Engineer: The target is a STAS domain-containing protein from Jeotgalibacillus, with this sequence: MNDIEKLTHENLVLTKKVQELESTIEDLSAPIISSIIPDTILVPLLGQLSDYRFNHIQSKILQGCVNRQIEHAVIDFTGLTYEDLDENGFELLSRQIDDLTGALQLMGIETLYVGFSPILIQRMVEYGQINLATIHAFSTFRTALQYLMDKKGLVFEKKELV

The starting minibinder is: NDFYDFLEALKEYIEDNEENYDENELDFFYDMLDEQYEKGGELYSYEEIKERAEEYGVSPKIYAIFYYMLEEYLGHIEYLESQ

Predicted complex (target, then binder):
């Protein structure tokens, strides 16, 4: 096997590794979606939890808020997997949630959390000492949507959907 | 019947905004709406939408957009009816 064949093989291996990493980044990406609710963004979390995801989420939201007034961000945990978390994982998650909530609050953005199971909340309180007074959580997206419609005094006529 | 009226309204919304999406993304949206119409009143779950989207090769942002199209519009109808 000559040097050209070895380099070609190594290039193929590296190319596949890059493709795998790009797929992982996309799976961990948190797209920012505009809601039908004014001044509101939707942020579904995809894939598995990591430190980079929350720092990345905060940065993406900040960039999306340049020259915009965003009042609410819905952070949707429904699609996340975290069954493999141990006590340290729940402690880290709790800190990350507190940090995100506090950072966005300083910008005048109220965070709404969707898709927290009761067990997830219990473990974050137990292991992470999360401050529930600063967390506004909903079991489903529709209950968060109803809260926002009530809070903003929004009434949409049925004909606006046709 | 309100559910089917909702699906027709959503289809019209997508038709009015086709310039925002490429052909593959539009194929995904229209096929999902047709399948939702045939399925009836129960929405596809987020996971079902994600699995179908992978067959079309659309990005996670696109299938999340479709999921929220269903959830926000149906949730809006339910809110109006609760008033």
């Amino acid at each position: 096997m000559n040097d050209i064949e070895k380099l070609t093989h190594e290039n193929l291996v590296l190319t596949k590794k890059v493709q795998e990493l790009e797929s992982t980044i996309e799976d961990l990406s948190a797209p920012i979606i505009s809601s039908i609710i004014p001044d509101t963004i939707l942020v579904p979390l995809l894939g598995q939890l990591s430190d980079y995801r929350f720092n990345h989420i905060q940065s993406k939201i900040l960039q999306g808020c340049v020259n915009r007034q965003i009042e609410h961000a819905v952070i949707d945990f429904t699609g996340l997997t975290y069954e493999d978390l141990d006590e340290n994982g729940f402690e880290l998650l709790s800190r990350q949630i507190d940090d995100l909530t506090g950072a966005l609050q300083l910008m005048g953005i109220e965070t709404l959390y969707v898709g927290f199971s009761p067990i997830l909340i219990q473990r974050m309180v137990e292991y992470g000492q999360i401050n529930l007074a600063t967390i506004h959580a909903f079991s489903t997206f529709r209950t968060a949507l109803q809260y926002l419609m009530d809070k903003k005094g929004l009434v949409f006529e049925k004909k606006e959907l046709v | 019947n309100d559910f089917y009226d909702f699906l027709e309204a959503l289809k019209e919304y997508i038709e009015d905004n086709e310039e925002n999406y490429d052909e593959n993304e539009l194929d995904f949206f229209y096929d999902m709406l047709d399948e939702q119409y045939e399925k009836g009143g129960e929405l596809y779950s987020y996971e079902e939408i994600k699995e179908r989207a992978e067959e079309y090769g659309v990005s996670p942002k696109i299938y999340a957009i479709f999921y929220y199209m269903l959830e926000e519009y149906l949730g809006h109808i339910e809110y109006l009816e609760s008033q």

Analyst: All structures and outcomes here are computed, so they are plausible predictions that no measurement has verified.

Engineer: What does Y63R+E71H+E72Q do to the binder?

Analyst: Predicted affinity decreases sharply, and no reliable binding mode emerges. In the parent sequence, E71 forms a salt bridge with the target's R142, while E72 hydrogen-bonds to the target's S35 and the backbone of I36. Y63 only grazes the target's L46. Losing both carboxylates could be the cause, but the three effects can't be separated.

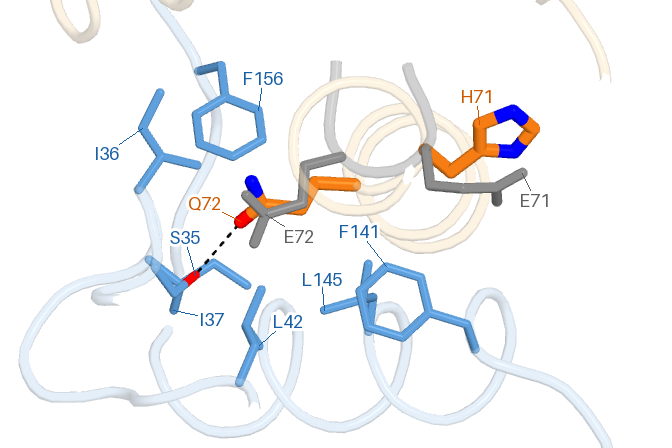
E72Q and E71H near the target's S35, I36 and F141, with old side chains in gray, new ones in orange and target residues in blue. Here and below, any dashes link polar atoms that lie close in one sampled model; some don't hold up in repeat predictions, and the text doesn't count them.

Engineer: And E72L alone?

Analyst: The modelled interface deteriorates severely, again with no dependable placement. Leucine could supply nonpolar contact with the target's I36 and F141, but its side chain cannot accept hydrogen bonds. That suggests this position in the binder's fourth helix needs glutamate's polar tip.

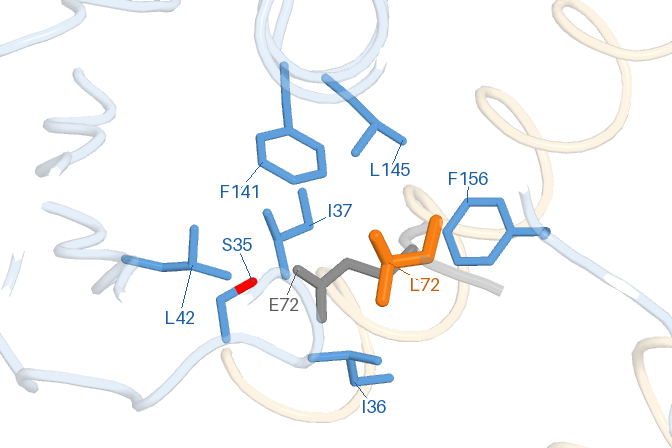
E72L beside the target's S35, I36 and F141.

Engineer: What about Y73F+H76A?

Analyst: Predicted affinity increases, and this variant becomes the parent sequence. F73 keeps tyrosine's contacts with the target's I36 and L161, so the hydroxyl seems dispensable. A76 gives up histidine's hydrogen bond to the target's F156 backbone and only brushes that area, while binder E72 gains contact with the target's L145. A smaller residue may let the helix settle better, though either substitution could be responsible.

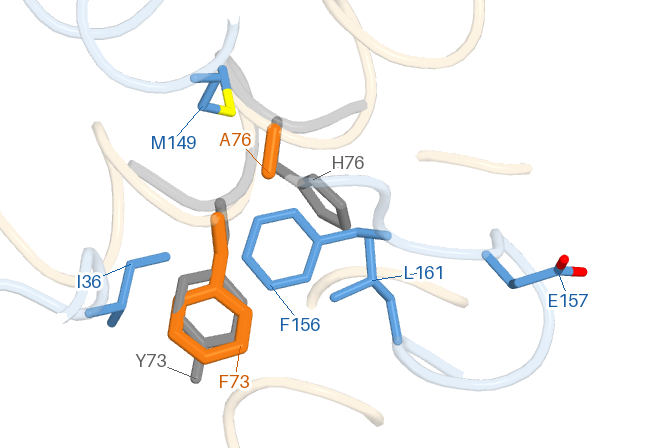
H76A and Y73F with the target's I36, M149, F156 and L161.

Engineer: How does S59A+K61R compare?

Analyst: The modelled interface is about as good as before, so the parent sequence stays. Binder loop position 59 has no lasting target contact with either residue. Arginine at 61 lies against the target's P31 just as lysine does, so either long, basic side chain appears to serve.

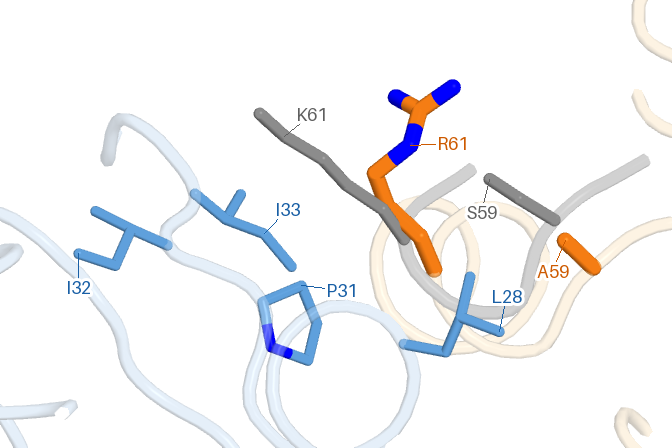
K61R and S59A, shown with the target's L28, P31 and I33.

Engineer: What happens with E12D+P60D+E72R?

Analyst: There is a large decrease in predicted affinity, and the binder has no trustworthy position. P60D replaces a nonpolar contact with the target's L28 by a charge, and E12D shortens a residue that just reaches the target's V162. E72R reverses the charge at the hydrogen-bonding site. Given E72L, that is the likeliest culprit, although it isn't isolated.

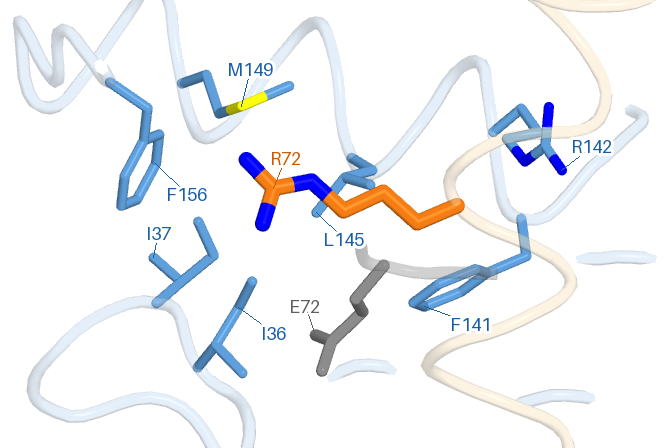
E72R, with the variant laid onto the earlier design's pose, near the target's I36, F141 and L145.

Engineer: What does I65T do?

Analyst: The modelled interface improves, and T65 is carried forward. Isoleucine rests against the target's I33, whereas the smaller, more polar threonine makes only slight contact. Binder Y79 also loses its contact with the target's Q146. These changes don't explain the gain.

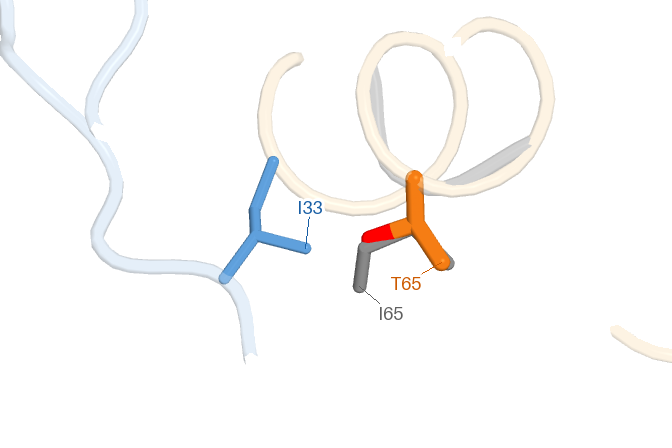
I65T next to the target's I33.

Engineer: And G75W?

Analyst: Predicted affinity decreases, so glycine stays. Tryptophan spreads across the target's R142, L145, Q146, M149 and F156, a surface glycine hardly reaches. However, binder Y79 loses its hydrogen bond and packing with the target's D150 and meets F156 instead. The bulky ring probably displaces a useful neighbour, outweighing the added contact.

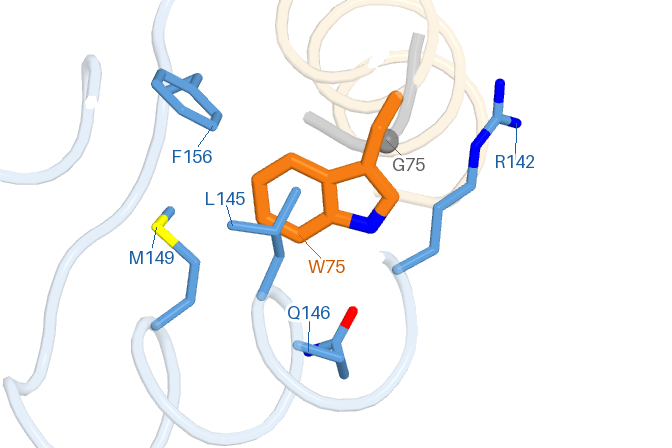
G75W against the target's R142, L145, Q146, M149 and F156.

Engineer: How does A76D fare?

Analyst: The modelled interface deteriorates, and alanine is kept. In the current parent sequence, A76 sits against the target's F156. Aspartate trades that for a hydrogen bond to the target's Q146, and binder E72 loses its packing against the target's S35. A carboxylate seems poorly suited to this aromatic patch.

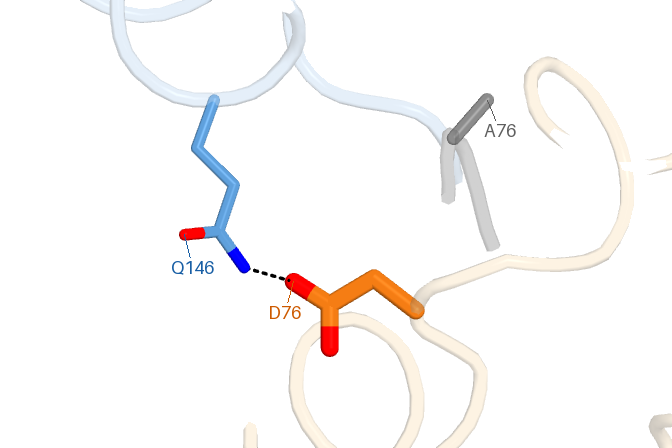
A76D and the target's Q146, with the old binder laid onto the new pose.

Engineer: What about A64K?

Analyst: Predicted affinity decreases steeply, and the variant is dropped. Alanine lightly touches the target's I33 and P44. Lysine reaches the target's P31 and L46, while binder E72 loses contact with the target's L145. The likely cost is placing a charged amine among nonpolar side chains.

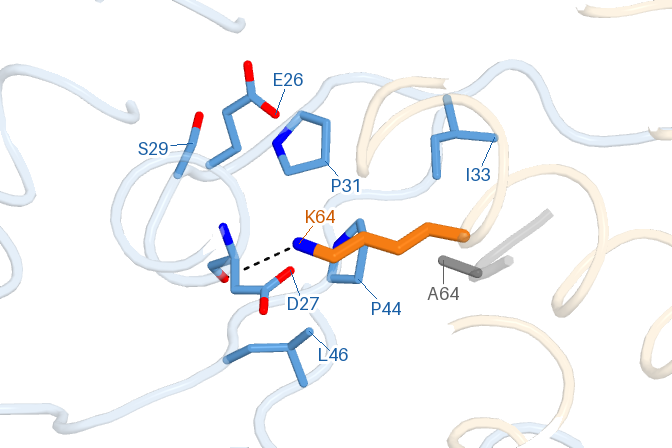
A64K among the target's P31, I33, P44 and L46.

Engineer: Does E78Q change anything?

Analyst: Predicted affinity is essentially unchanged, and E78 remains. Its salt bridge with the target's R142 becomes a hydrogen bond from glutamine. A neutral polar partner appears sufficient here, perhaps because binder E71 already offers that arginine a negative charge.

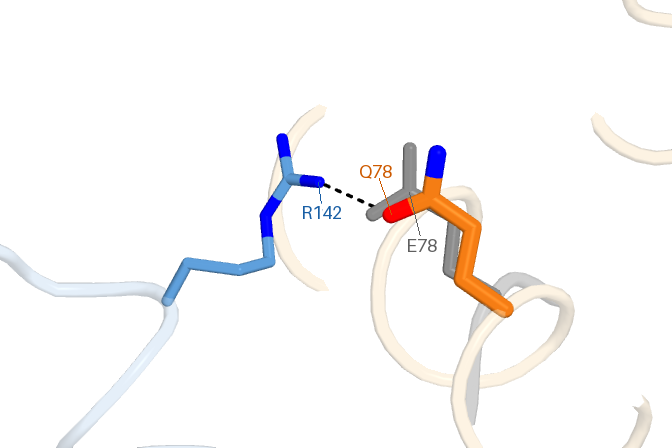
E78Q beside the target's R142.

Engineer: What is the result of D2E+F3I+L43R?

Analyst: The modelled interface deteriorates, so none is adopted. In the binder's first helix, position 2 loses a faint contact with the target's K158, and position 3 stays clear of the target. L43R, in a binder loop, puts a positive charge close to the target's R142. Repulsion is a plausible cause, though the other substitutions may contribute.

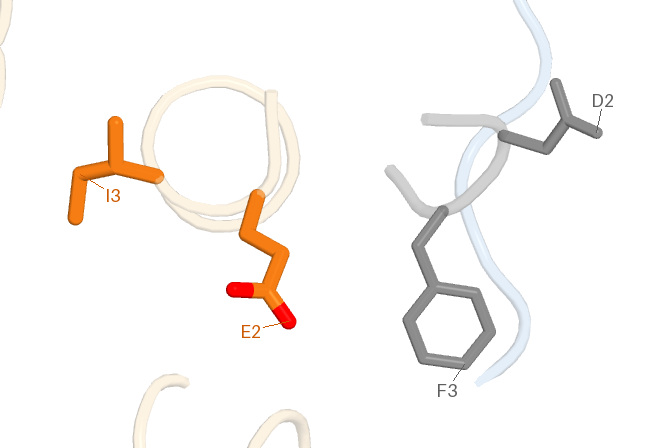
D2E and F3I, with the old binder laid onto the new pose and no target residue close enough to draw.

Engineer: And F3Y by itself?

Analyst: It leaves predicted affinity about level, and the parent sequence stands. Neither ring makes sustained contact with the target, so the added hydroxyl presumably has little to influence.

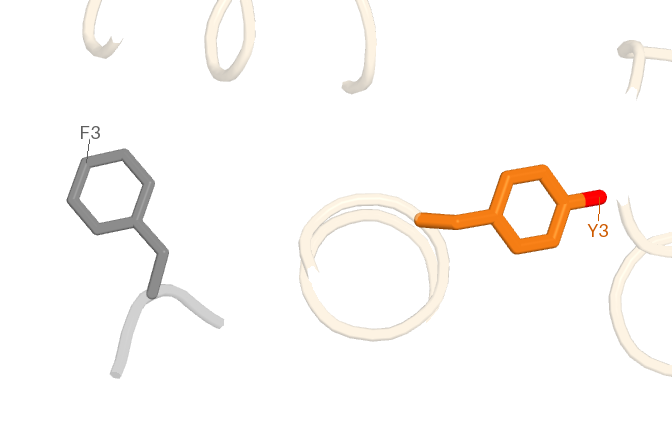
F3Y, with the old binder laid onto the new pose and no target residue near enough to show.

Engineer: What do we get from Y46V+P60V+L74A?

Analyst: The modelled interface holds roughly steady, and the variant isn't retained. Valine at 46, in the binder's third helix, loses tyrosine's contact with the target's L46. Positions 60 and 74 touch the target only lightly before and after. Meanwhile, binder E71 gains a backbone hydrogen bond with the target's R142, and binder A76 meets the target's M149, so gains may offset losses.

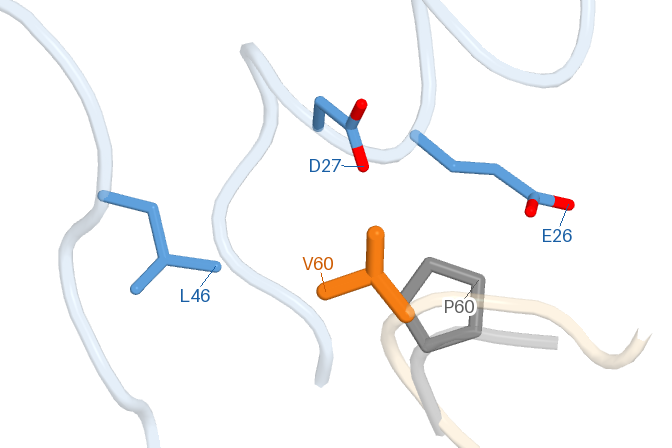
P60V near the target's E26, D27 and L46.

Engineer: How about Y46L+A64M+L80R?

Analyst: Predicted affinity increases, making this the new parent sequence. Binder position 46 again loses its target contact, but M64 nestles against the target's P44 and L46. Methionine is long like lysine yet uncharged, which suggests that charge was the trouble with A64K. R80 exchanges leucine's contact with the target's F156 for contact with V155 and a hydrogen bond to the F156 backbone. Both M64 and R80 could help, but neither can take sole credit.

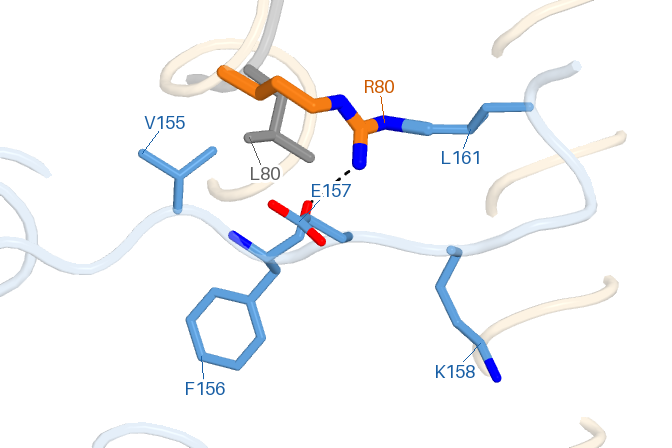
L80R alongside the target's V155, F156 and E157.

Engineer: What does E8D do?

Analyst: There is no appreciable change in predicted affinity, so E8 stays. This position in the binder's first helix doesn't engage the target with either residue, and the shorter side chain keeps the same charge.

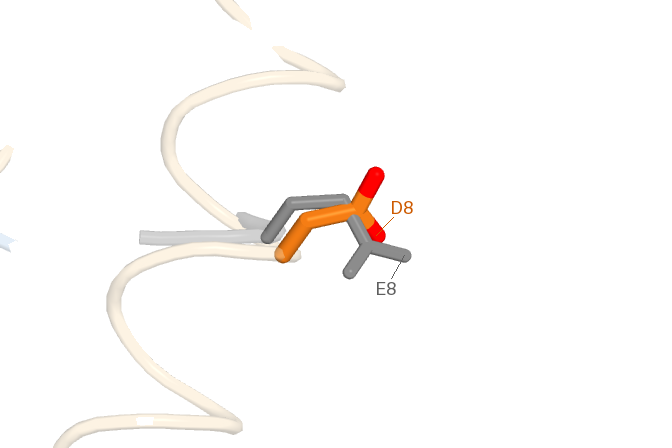
E8D, with no target residue close enough to draw.

Engineer: And D16E?

Analyst: The modelled interface neither improves nor deteriorates noticeably, and D16 is kept. Neither acid has a stable contact with the target. Binder R80 loses its hydrogen bond to the target's F156 backbone, hinting that this bond matters little by itself.

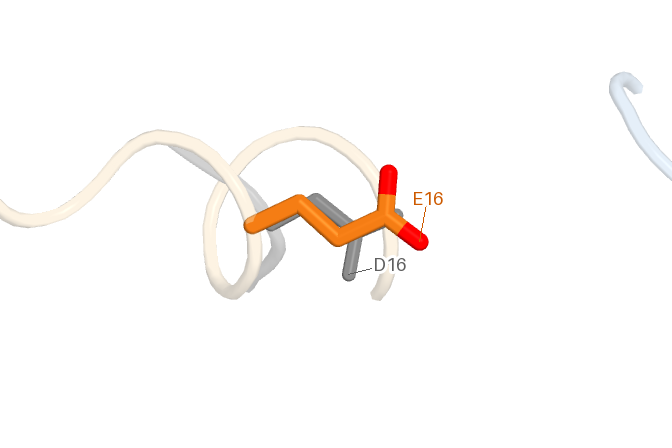
D16E, with no target residue near enough to show.

Engineer: What happens with A9E+E72H+Y79R?

Analyst: Predicted affinity decreases greatly, and the variant is discarded. H72 fits among the target's I36, I37, F141, L145 and F156, but glutamate's hydrogen bonds to S35 and I36 are gone. R79 replaces tyrosine's hydrogen bond to the target's D150 with a salt bridge, and E9 merely skims the target's K158. The pattern at position 72 points to the lost hydrogen bonds, although the other substitutions may share the blame.

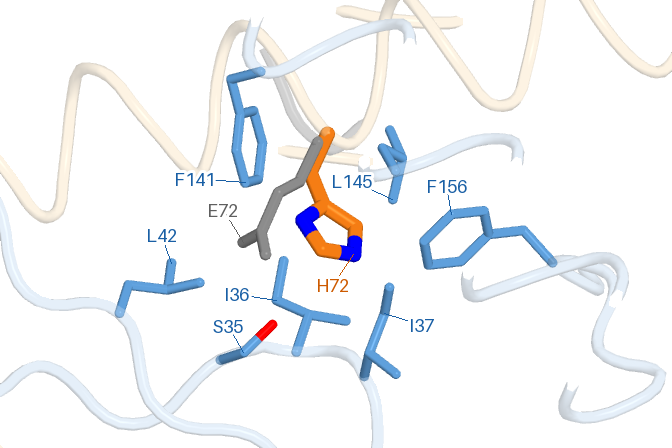
E72H amid the target's S35, I36, I37, F141, L145 and F156.

Engineer: And L74R+A76D+E78A?

Analyst: The modelled interface deteriorates, leaving the parent sequence in place. R74 turns a packing contact with the target's R142 into a meeting of like charges, and A78 removes a salt bridge to that arginine. Aspartate at binder position 76, already unfavorable alone, weakens contact with the target's F156. The binder shifts, and its Y79 lets go of the target's D150. Each substitution could contribute.

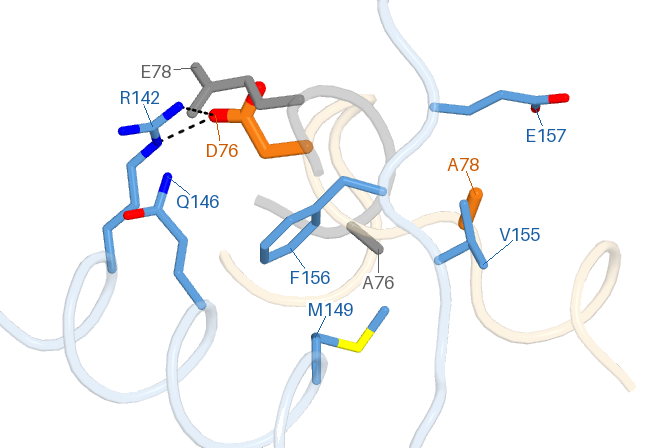
A76D and E78A near the target's R142, Q146 and F156.

Engineer: Which design is best overall?

Analyst: The one carrying Y46L+A64M+I65T+Y73F+H76A+L80R. Its predicted affinity is far higher than the starting design's, and its interface is modelled with confidence.

Its sequence is: NDFYDFLEALKEYIEDNEENYDENELDFFYDMLDEQYEKGGELYSLEEIKERAEEYGVSPKIYMTFYYMLEEFLGAIEYRESQ

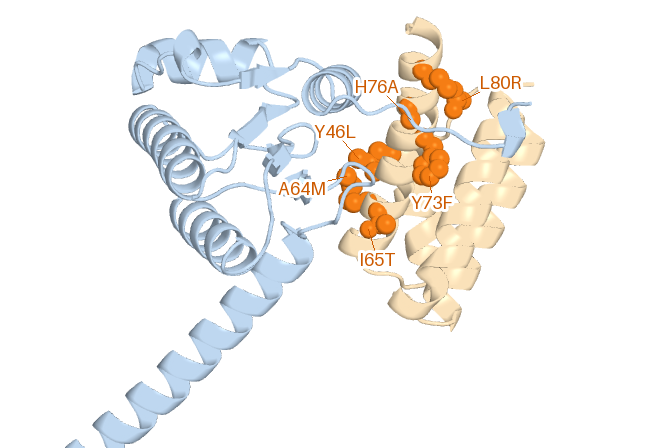
The whole final complex, with the target in pale blue, the binder in pale orange and side chains that differ from the start as orange spheres.

Engineer: What does this target want from a binder?

Analyst: The predictions favor an interface carried mainly by the binder's fourth helix. The clearest preference is glutamate at 72, hydrogen-bonding to the target's S35 and I36 backbone, since every variant replacing it fares far worse. Binder Y68, never varied, lies against the target's I33, L42, P44 and F141 and hydrogen-bonds to its D76. Binder Y79 hydrogen-bonds to the target's D150, and E71 and E78 pair with its R142, though glutamine also serves at 78.

Around these, the modelled interface favors nonpolar side chains: methionine at 64 against the target's P44 and L46, phenylalanine at 73 against its I36, and alanine at 76 against its F156. Threonine is preferred to isoleucine at 65, and arginine fits at 80. The predictions argue against lysine at 64, tryptophan at 75, aspartate at 76 and, more tentatively, positive charge near the target's R142.